Scientist: The surface this nanobody covers is a stretch of strands and adjoining loops on a VOC domain-containing protein from Bacillota.

The target sequence is: MHIGTVFIRVKDIKRSKKWYQENLDLLVNWEMDNICAFKLGETDITLVQQELDVTKDVTFNIFCNDIIGRRDKFLERGICVSELKEWNNITYFSLKDPDSNLLEICSIK

The starting nanobody is: QVQLVESGGGLVQAGGSLRLSCAASGFTFGTGAMYWYRQAPGKEREWVAAIALFFDYTEYADSVKGRFTISRDNAKNTVYLQMNSLKPEDTAVYYCYVRDGRDYWGQGTQVTVSA

The two are predicted to dock like this:
């Protein structure tokens, strides 16, 4: 498993892109006018213009190879998890930690 | 091993429509972005449209906004560019492009719009 990306909402994508490049020496992985993803090891840091409502309440996602087996392990431990859902090429489910922070577990189909 | 193959280009009259396809092999679309670029004869390659695959979020160059639509078919690992209300200035070789650790470009497909 690994963190796929960390989402960071920003007020001004062009200003923030420059700030992250210059101050953290991050390389752009991919970008659009309102989204900029930097590569940090195997994880992206994805800046999202705050007016876009595309991240919902999720601050990061976690990618795994065996999402069904991962979800079953949570169920075996008595942890409440959502049903498996599909979004484009992504299969995912969600759960909450003991403090009600939303976590999202993903796999590419 | 990673390959992008464009298709669907051809000759069409002004006002007509075409749908370009970009089929991917050697990888499965994930959290990155897919782009369409074009290059007219004697000009620099220019960006046309993009889709952020995780968000299903699209952006377009001003010159094509309202006429072109980018979309995807997850089952076919394919991205499309639907081009409507075509103009002679849309004549170009159209390329799909993906950044996923490295740059991947397709071979291009010719679109010719006659007056």
């Amino acid at each position: 498993m690994h963190i796929g990306t960390v989402f960071i909402r920003v007020k001004d994508i062009k200003r923030s892109k420059k700030w992250y490049q210059e101050n953290l020496d991050l390389l752009v992985n991919w970008e659009m006018d309102n989204i900029c993803a930097f590569k940090l090891g195997e994880t992206d840091i994805t800046l999202v213009q705050q007016e876009l409502d595309v991240t919902k309440d999720v601050t990061f996602n976690i990618f795994c190879n065996d999402i069904i087996g991962r979800r079953d392990k949570f169920l075996e431990r008595g942890i409440c998890v959502s049903e498996l859902k599909e979004w484009n090429n992504i299969t995912y489910f969600s759960l909450k930690d003991p403090d009600s922070n939303l976590l999202e577990i993903c796999s590419i189909k | 091993q990673v390959q992008l193959v464009e298709s669907g280009g051809g000759l069409v009259q002004a006002g007509g429509s075409l749908r370009l396809s970009c089929a991917a092999s050697g990888f499965t679309f994930g959290t990155g972005a897919m782009y369409w670029y074009r290059q007219a004869p004697g000009k620099e390659r220019e960006w046309v449209a993009a889709i952020a695959l995780f968000f299903d979020y699209t952006e377009y160059a001003d010159s094509v906004k309202g006429r072109f639509t980018i979309s995807r078919d997850n089952a076919k690992n394919t991205v499309y560019l639907q081009m409507n209300s075509l103009k002679p200035e849309d004549t170009a070789v159209y390329y799909c492009y993906v950044r996923d650790g490295r740059d991947y470009w397709g071979q291009g497909t010719q679109v010719t719009v006659s007056a």

Numbering runs sequentially along each chain, without an antibody scheme. How are mutations judged?

Colleague: Each candidate is compared with the parent sequence, the best design so far. All structures and changes in binding here are computed predictions, not experimental observations.

Scientist: What does Y57W do in CDR2?

Colleague: It is predicted to bind more weakly. The binder's Y57 rests against target M32, I35 and L52 and hydrogen bonds to N34. Tryptophan is bulkier and lacks the hydroxyl, so it may fit poorly, but this candidate has no reliable pose to confirm that.

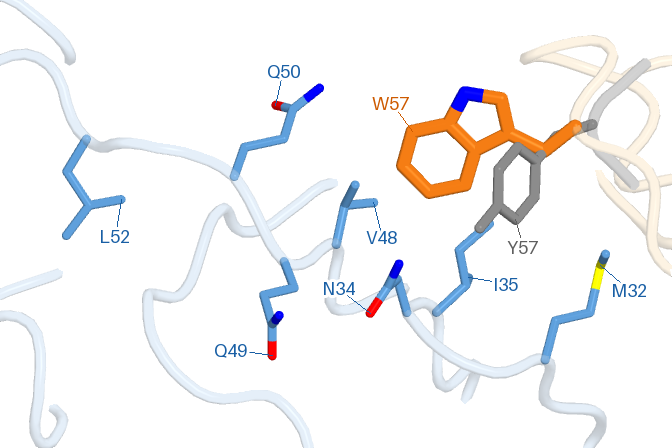
Y57W, with the old side chain in gray, the new one in orange, and target residues including M32, N34, I35 and L52 in blue. These views use one predicted model apiece and draw its polar contacts as dashes; the description keeps to bonds found in a majority of the models.

Scientist: And E59L, also in CDR2?

Colleague: This one is predicted to bind much more weakly. Although the binder's E59 sits near the like charge of target D33, it hydrogen bonds to the backbone of D33 and N34 and to the N34 side chain. The mutant's placement is uncertain, but a leucine side chain cannot make those bonds, which probably outweigh the repulsion.

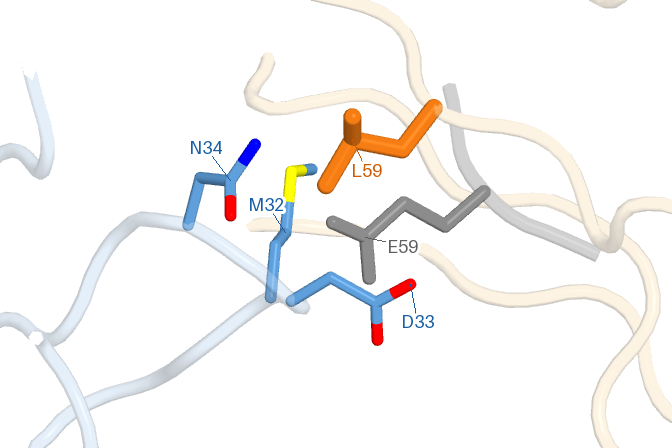
E59L beside target M32, D33 and N34.

Scientist: What about F54Y in CDR2 with G101R in CDR3?

Colleague: The pair is predicted to bind more tightly, and both mutations enter the parent sequence. The new Y54 keeps the ring's contacts with target F7 and I90, loses C106, and adds hydrogen bonds to N61 and E104. The binder's R101, like the glycine, only grazes target N29. Elsewhere, binder R99 gains a hydrogen bond and N74 loses one. The hydroxyl finding polar partners is a plausible cause, though neither mutation is tested alone.

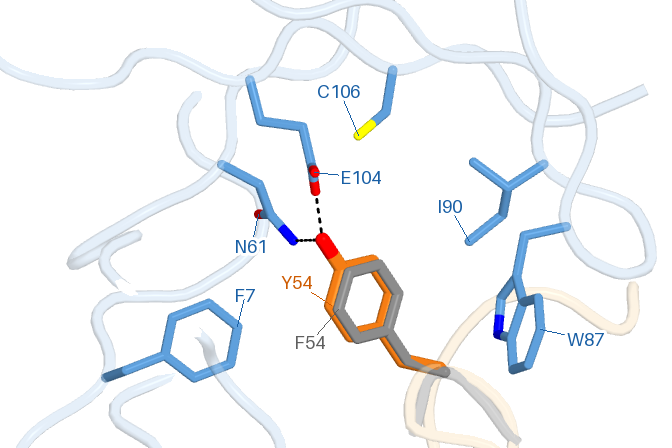
F54Y among target F7, N61, W87, I90, E104 and C106.

Scientist: How do A52S and Y57N fare together in CDR2?

Colleague: That candidate is predicted to bind far more weakly, and it cannot be placed with confidence. In the parent sequence, A52 touches target W30, while Y57 covers target M32, I35, L52 and V54. Both mutations bring polar groups to largely hydrophobic surfaces, so either could be responsible.

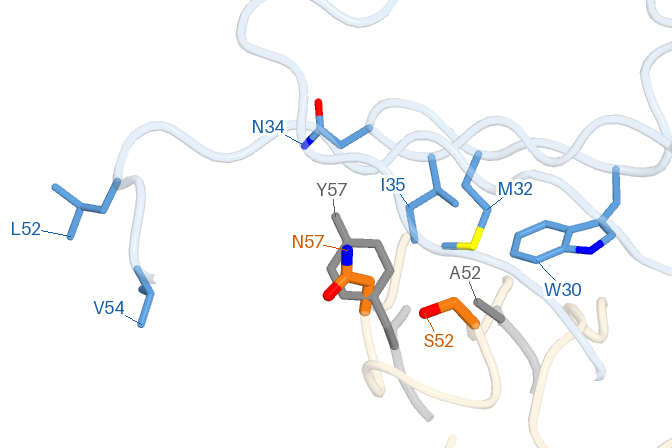
Y57N and A52S with target W30, M32, N34, I35, L52 and V54.

Scientist: What happens with G30S in CDR1?

Colleague: With serine, the nanobody is predicted to bind more tightly, so S30 is carried forward. The glycine hardly reaches target I90, whereas serine settles against target I108. A small side chain seems to fill spare room, and it may also steady the loop.

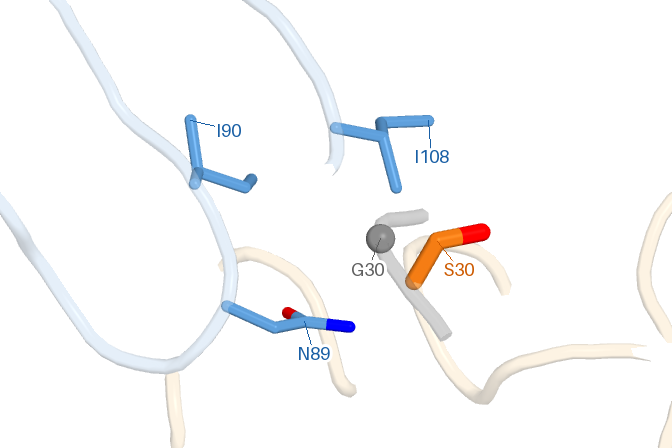
G30S near target N89, I90 and I108.

Scientist: And F29Y in CDR1 with L53I in CDR2?

Colleague: The combination is predicted to bind more weakly. The binder's F29 has a backbone hydrogen bond to target N89, and its L53 brushes target N88. Neither replacement holds a lasting contact, although binder T31 gains a backbone bond to target W30. The mutations may alter how the loops sit, but their effects cannot be separated.

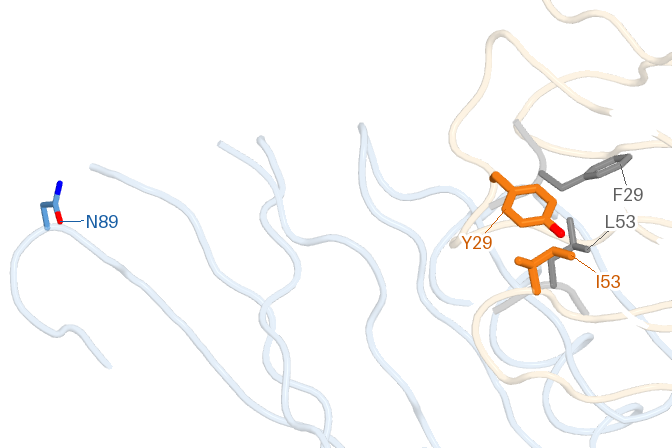
F29Y and L53I with target N89.

Scientist: Suppose CDR2 takes D56K and Y57F.

Colleague: Then it is predicted to bind much more weakly, with no dependable pose. The binder's D56 has no stable target contact in the parent sequence, while Y57 hydrogen bonds to target N34. Phenylalanine keeps the ring but drops the hydroxyl, which could explain the loss, though the charge reversal next door may contribute.

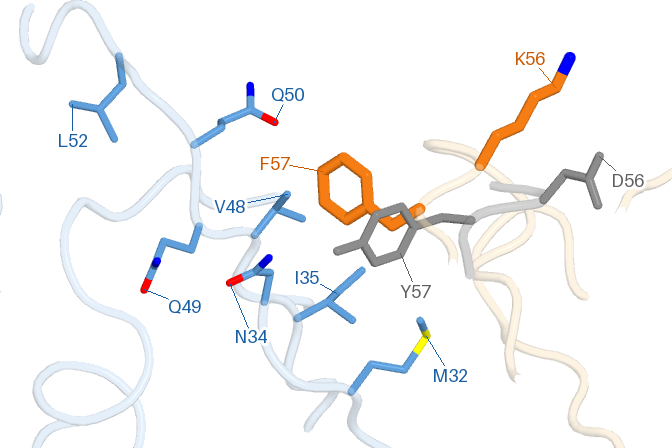
Y57F and D56K near target residues including M32, N34, I35 and L52.

Scientist: What does A52G do on its own?

Colleague: The glycine version is predicted to bind far more weakly. Alanine's methyl group lies against target W30, whereas glycine loses that contact and only skims target M32. Packing against M32 also passes from binder A50 to A33. The methyl probably fills a small space, and glycine may loosen CDR2 as well.

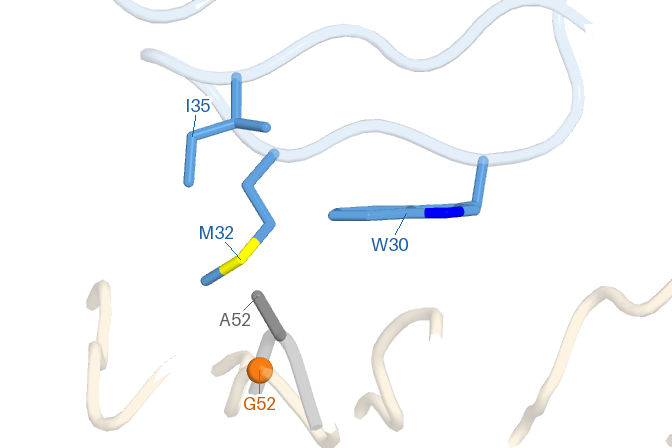
A52G beside target W30, M32 and I35.

Scientist: How about F29D and A33S in CDR1?

Colleague: This candidate is predicted to bind more weakly. Binder position 29 trades its backbone bond to target N89 for a hydrogen bond to target N29, and brings a negative charge near target D44. The new S33 touches target W30 just as alanine does. The pose shifts, and binder Y54 loses its bond to target N61. Repulsion and repositioning are both plausible costs, but neither mutation can be singled out.

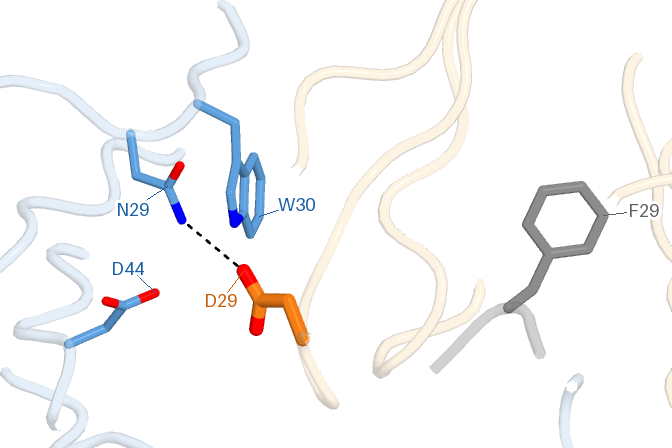
F29D, with the old binder laid onto the new pose, near target N29, W30 and D44.

Scientist: What comes of Y35R in CDR1 plus A52F in CDR2?

Colleague: With both, the design is predicted to bind much more weakly. Arginine preserves tyrosine's hydrogen bond to the backbone of target E31, and phenylalanine reaches beyond target W30 to F7 and I35. But the nanobody moves: despite some new contacts, its F55 leaves target I35 and T46, and its F29 loses the bond to target N89. The large ring may be displacing its neighbors, though the arginine could also matter.

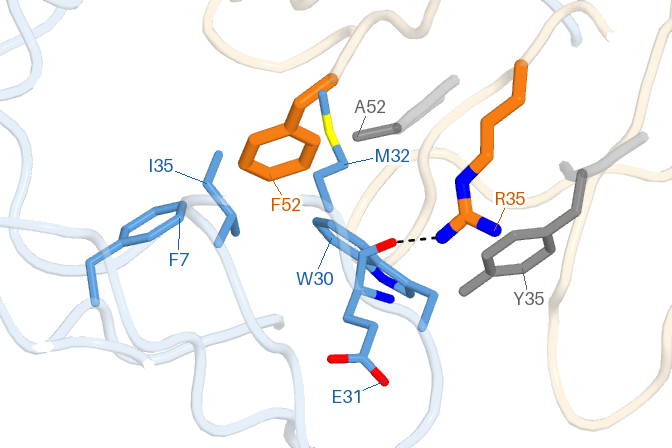
A52F and Y35R with target F7, W30, E31, M32 and I35.

Scientist: And Y54F in CDR2 with R99Y in CDR3?

Colleague: That pairing is predicted to bind far more weakly, and its pose is unresolved. Returning to phenylalanine removes the hydroxyl that bonds to target N61 and E104. The other mutation replaces an arginine that touches target N29 and W30 and bonds to the N29 backbone. Lost hydrogen bonds, an awkward ring at binder position 99, or both could account for it.

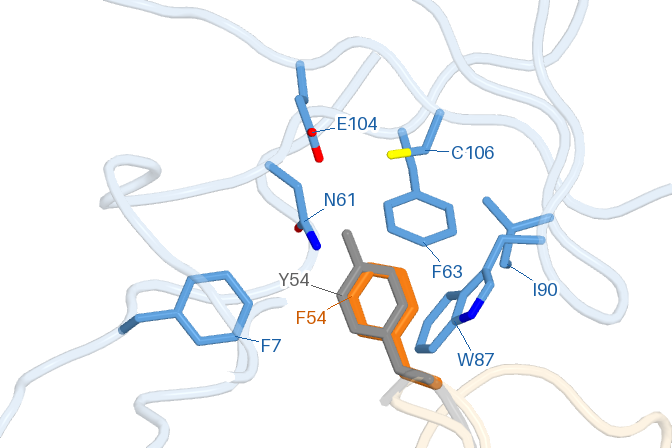
Y54F among target residues including F7, N61, I90 and E104.

Scientist: What is the effect of F55Y in CDR2?

Colleague: It is predicted to bind much more weakly. The binder's F55 nestles among target F7, I35, T46, V54 and T55. Tyrosine retains F7 and V54 and picks up W30 but loses the rest, while binder Y54 comes away from target F7. This mostly hydrophobic site apparently accommodates a hydroxyl poorly.

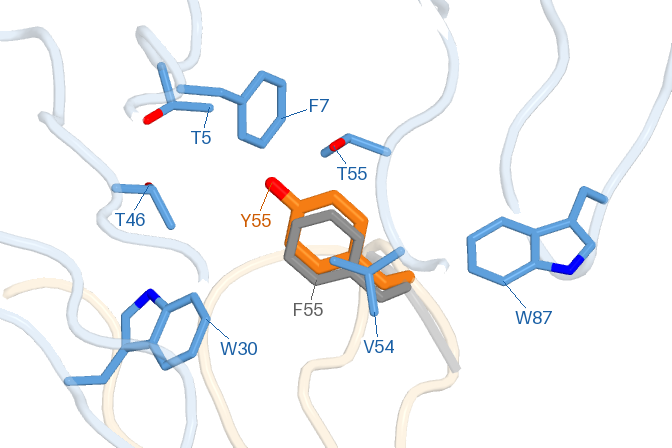
F55Y with target residues including F7, W30, T46, V54 and T55.

Scientist: What about R99V in CDR3?

Colleague: The valine candidate is predicted to bind far more tightly and becomes the parent sequence. Arginine bonds to the backbone of target N29 but holds a positive charge near target K39. Valine keeps only the contact with target W30. Binder T28, S30 and F55 gain contacts with target I108, N89 and V48, respectively, while binder R101 loses a bond to the target's E42 backbone. A compact hydrophobic residue probably relieves repulsion and lets the interface settle.

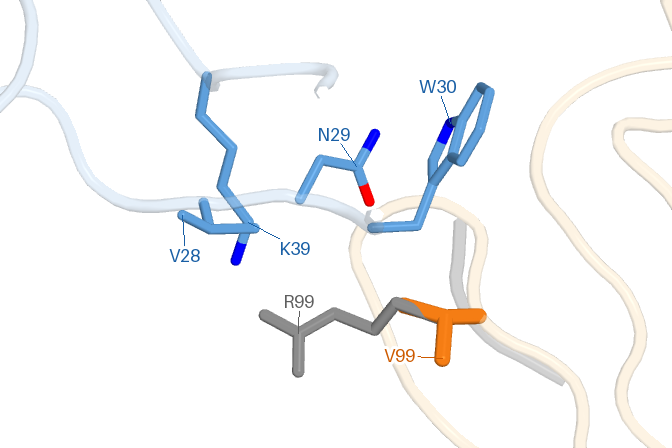
R99V beside target V28, N29, W30 and K39.

Scientist: How does Y57L fare in CDR2?

Colleague: With leucine there, the nanobody is predicted to bind much more weakly. Tyrosine spans target M32, N34, I35, L52 and V54 and hydrogen bonds to N34, whereas leucine reaches only I35. Hydrophobicity alone seems insufficient, and a need for tyrosine's shape and hydroxyl would fit the tryptophan, asparagine and phenylalanine candidates too.

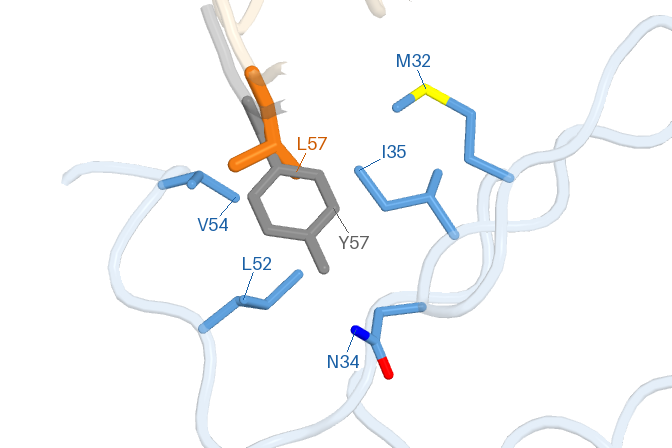
Y57L against target M32, N34, I35, L52 and V54.

Scientist: And F55M, in the same loop?

Colleague: This mutant is predicted to bind far more weakly. Methionine keeps target F7, I35 and V48 but gives up T46 and V54. The pose changes, and binder T28 and F29 lose their hold on target N89. A flexible chain may brace this site less well than a flat, nonpolar ring.

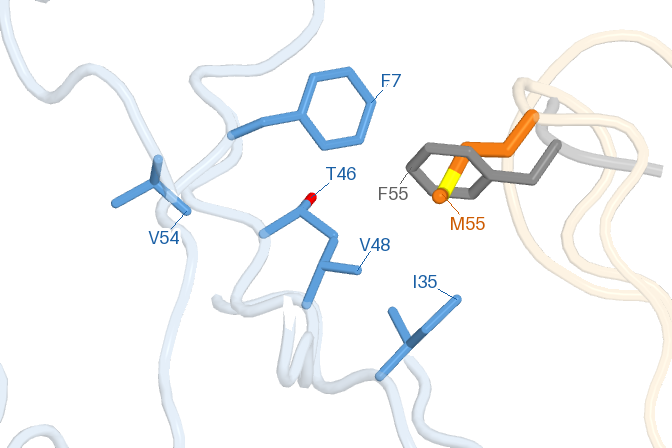
F55M among target F7, I35, T46, V48 and V54.

Scientist: What if Y54L in CDR2 comes with R101Y in CDR3?

Colleague: The result is predicted to bind much more weakly. Leucine touches only target I90, giving up F7, K56 and W87 and the hydrogen bonds to N61, E104 and N88. In the parent sequence, R101 now forms a salt bridge with target D44 and bonds to the backbone of target G41. Tyrosine keeps the backbone bonds to target N29 and K39, but loses G41 and offers D44 only a hydrogen bond. Either mutation could be costly.

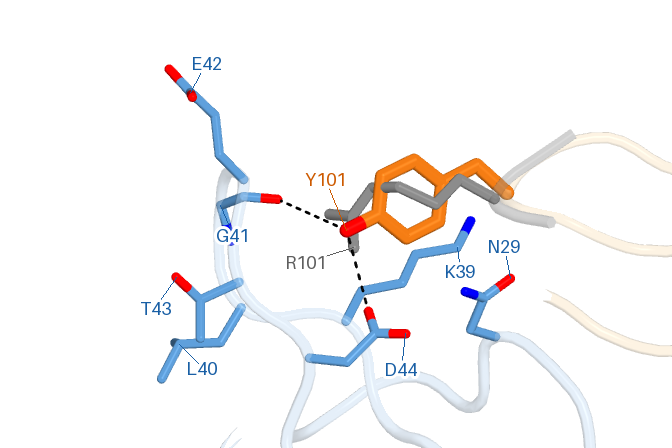
R101Y near target residues including N29, K39, G41 and D44.

Scientist: What does V99I do in CDR3?

Colleague: It is predicted to bind about as tightly as the parent sequence, so valine stays. Isoleucine keeps target W30 and adds target N29, while binder R101 loses its backbone bond to target K39. The gain and loss may cancel.

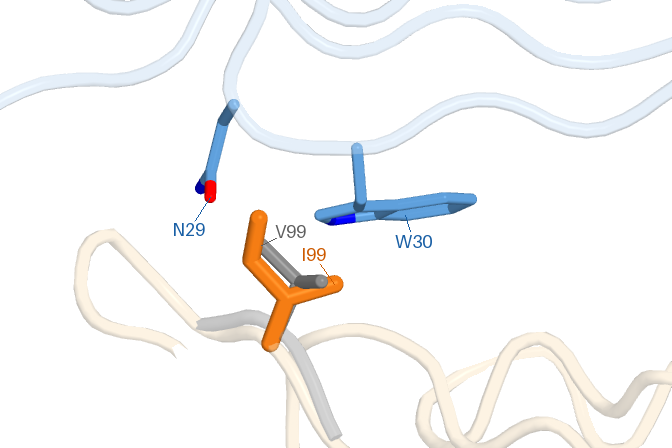
V99I beside target N29 and W30.

Scientist: Which design comes out best overall?

Colleague: The one carrying G30S, F54Y, R99V and G101R. It is predicted to bind far more tightly than the starting nanobody, with a confidently modelled interface.

Its sequence is: QVQLVESGGGLVQAGGSLRLSCAASGFTFSTGAMYWYRQAPGKEREWVAAIALYFDYTEYADSVKGRFTISRDNAKNTVYLQMNSLKPEDTAVYYCYVVDRRDYWGQGTQVTVSA

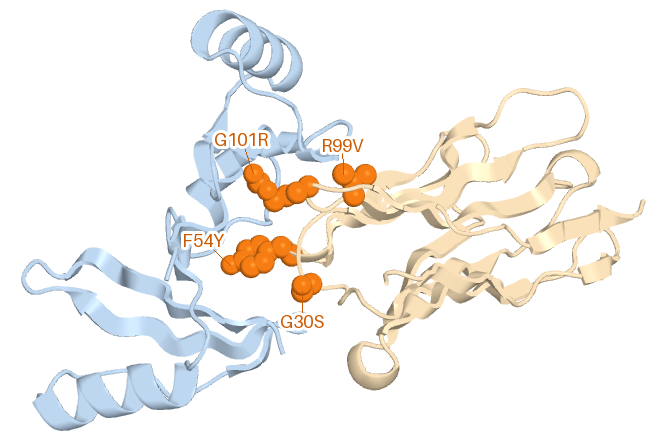
The whole final complex, with the target in pale blue, the binder in pale orange, and side chains that differ from the start as orange spheres.

Scientist: So what does this target want from a binder?

Colleague: The predictions favor an interface carried by three aromatic residues in CDR2. Binder Y54 packs against target F7 and I90 while bonding to N61 and E104. Binder F55 suits the hydrophobic patch around target F7, I35 and V54. Binder Y57 covers target M32 and L52 and bonds to N34. Nearby, they favor alanine at binder position 52, against target W30, and glutamate at 59, for the target's D33 and N34 backbone.

In the other loops, they favor serine at binder position 30 and valine or isoleucine at 99. Arginine at 101 complements target D44, although its own contribution is never isolated.

They argue against a positive charge at binder position 99 near target K39, a hydroxyl or flexible chain at 55, glycine at 52, and giving up the tyrosine at 57 or the hydrogen bonds at 59. Enlarging position 52 or replacing the binder's F29 or Y54 also looks unfavorable, though that evidence comes only from paired mutations.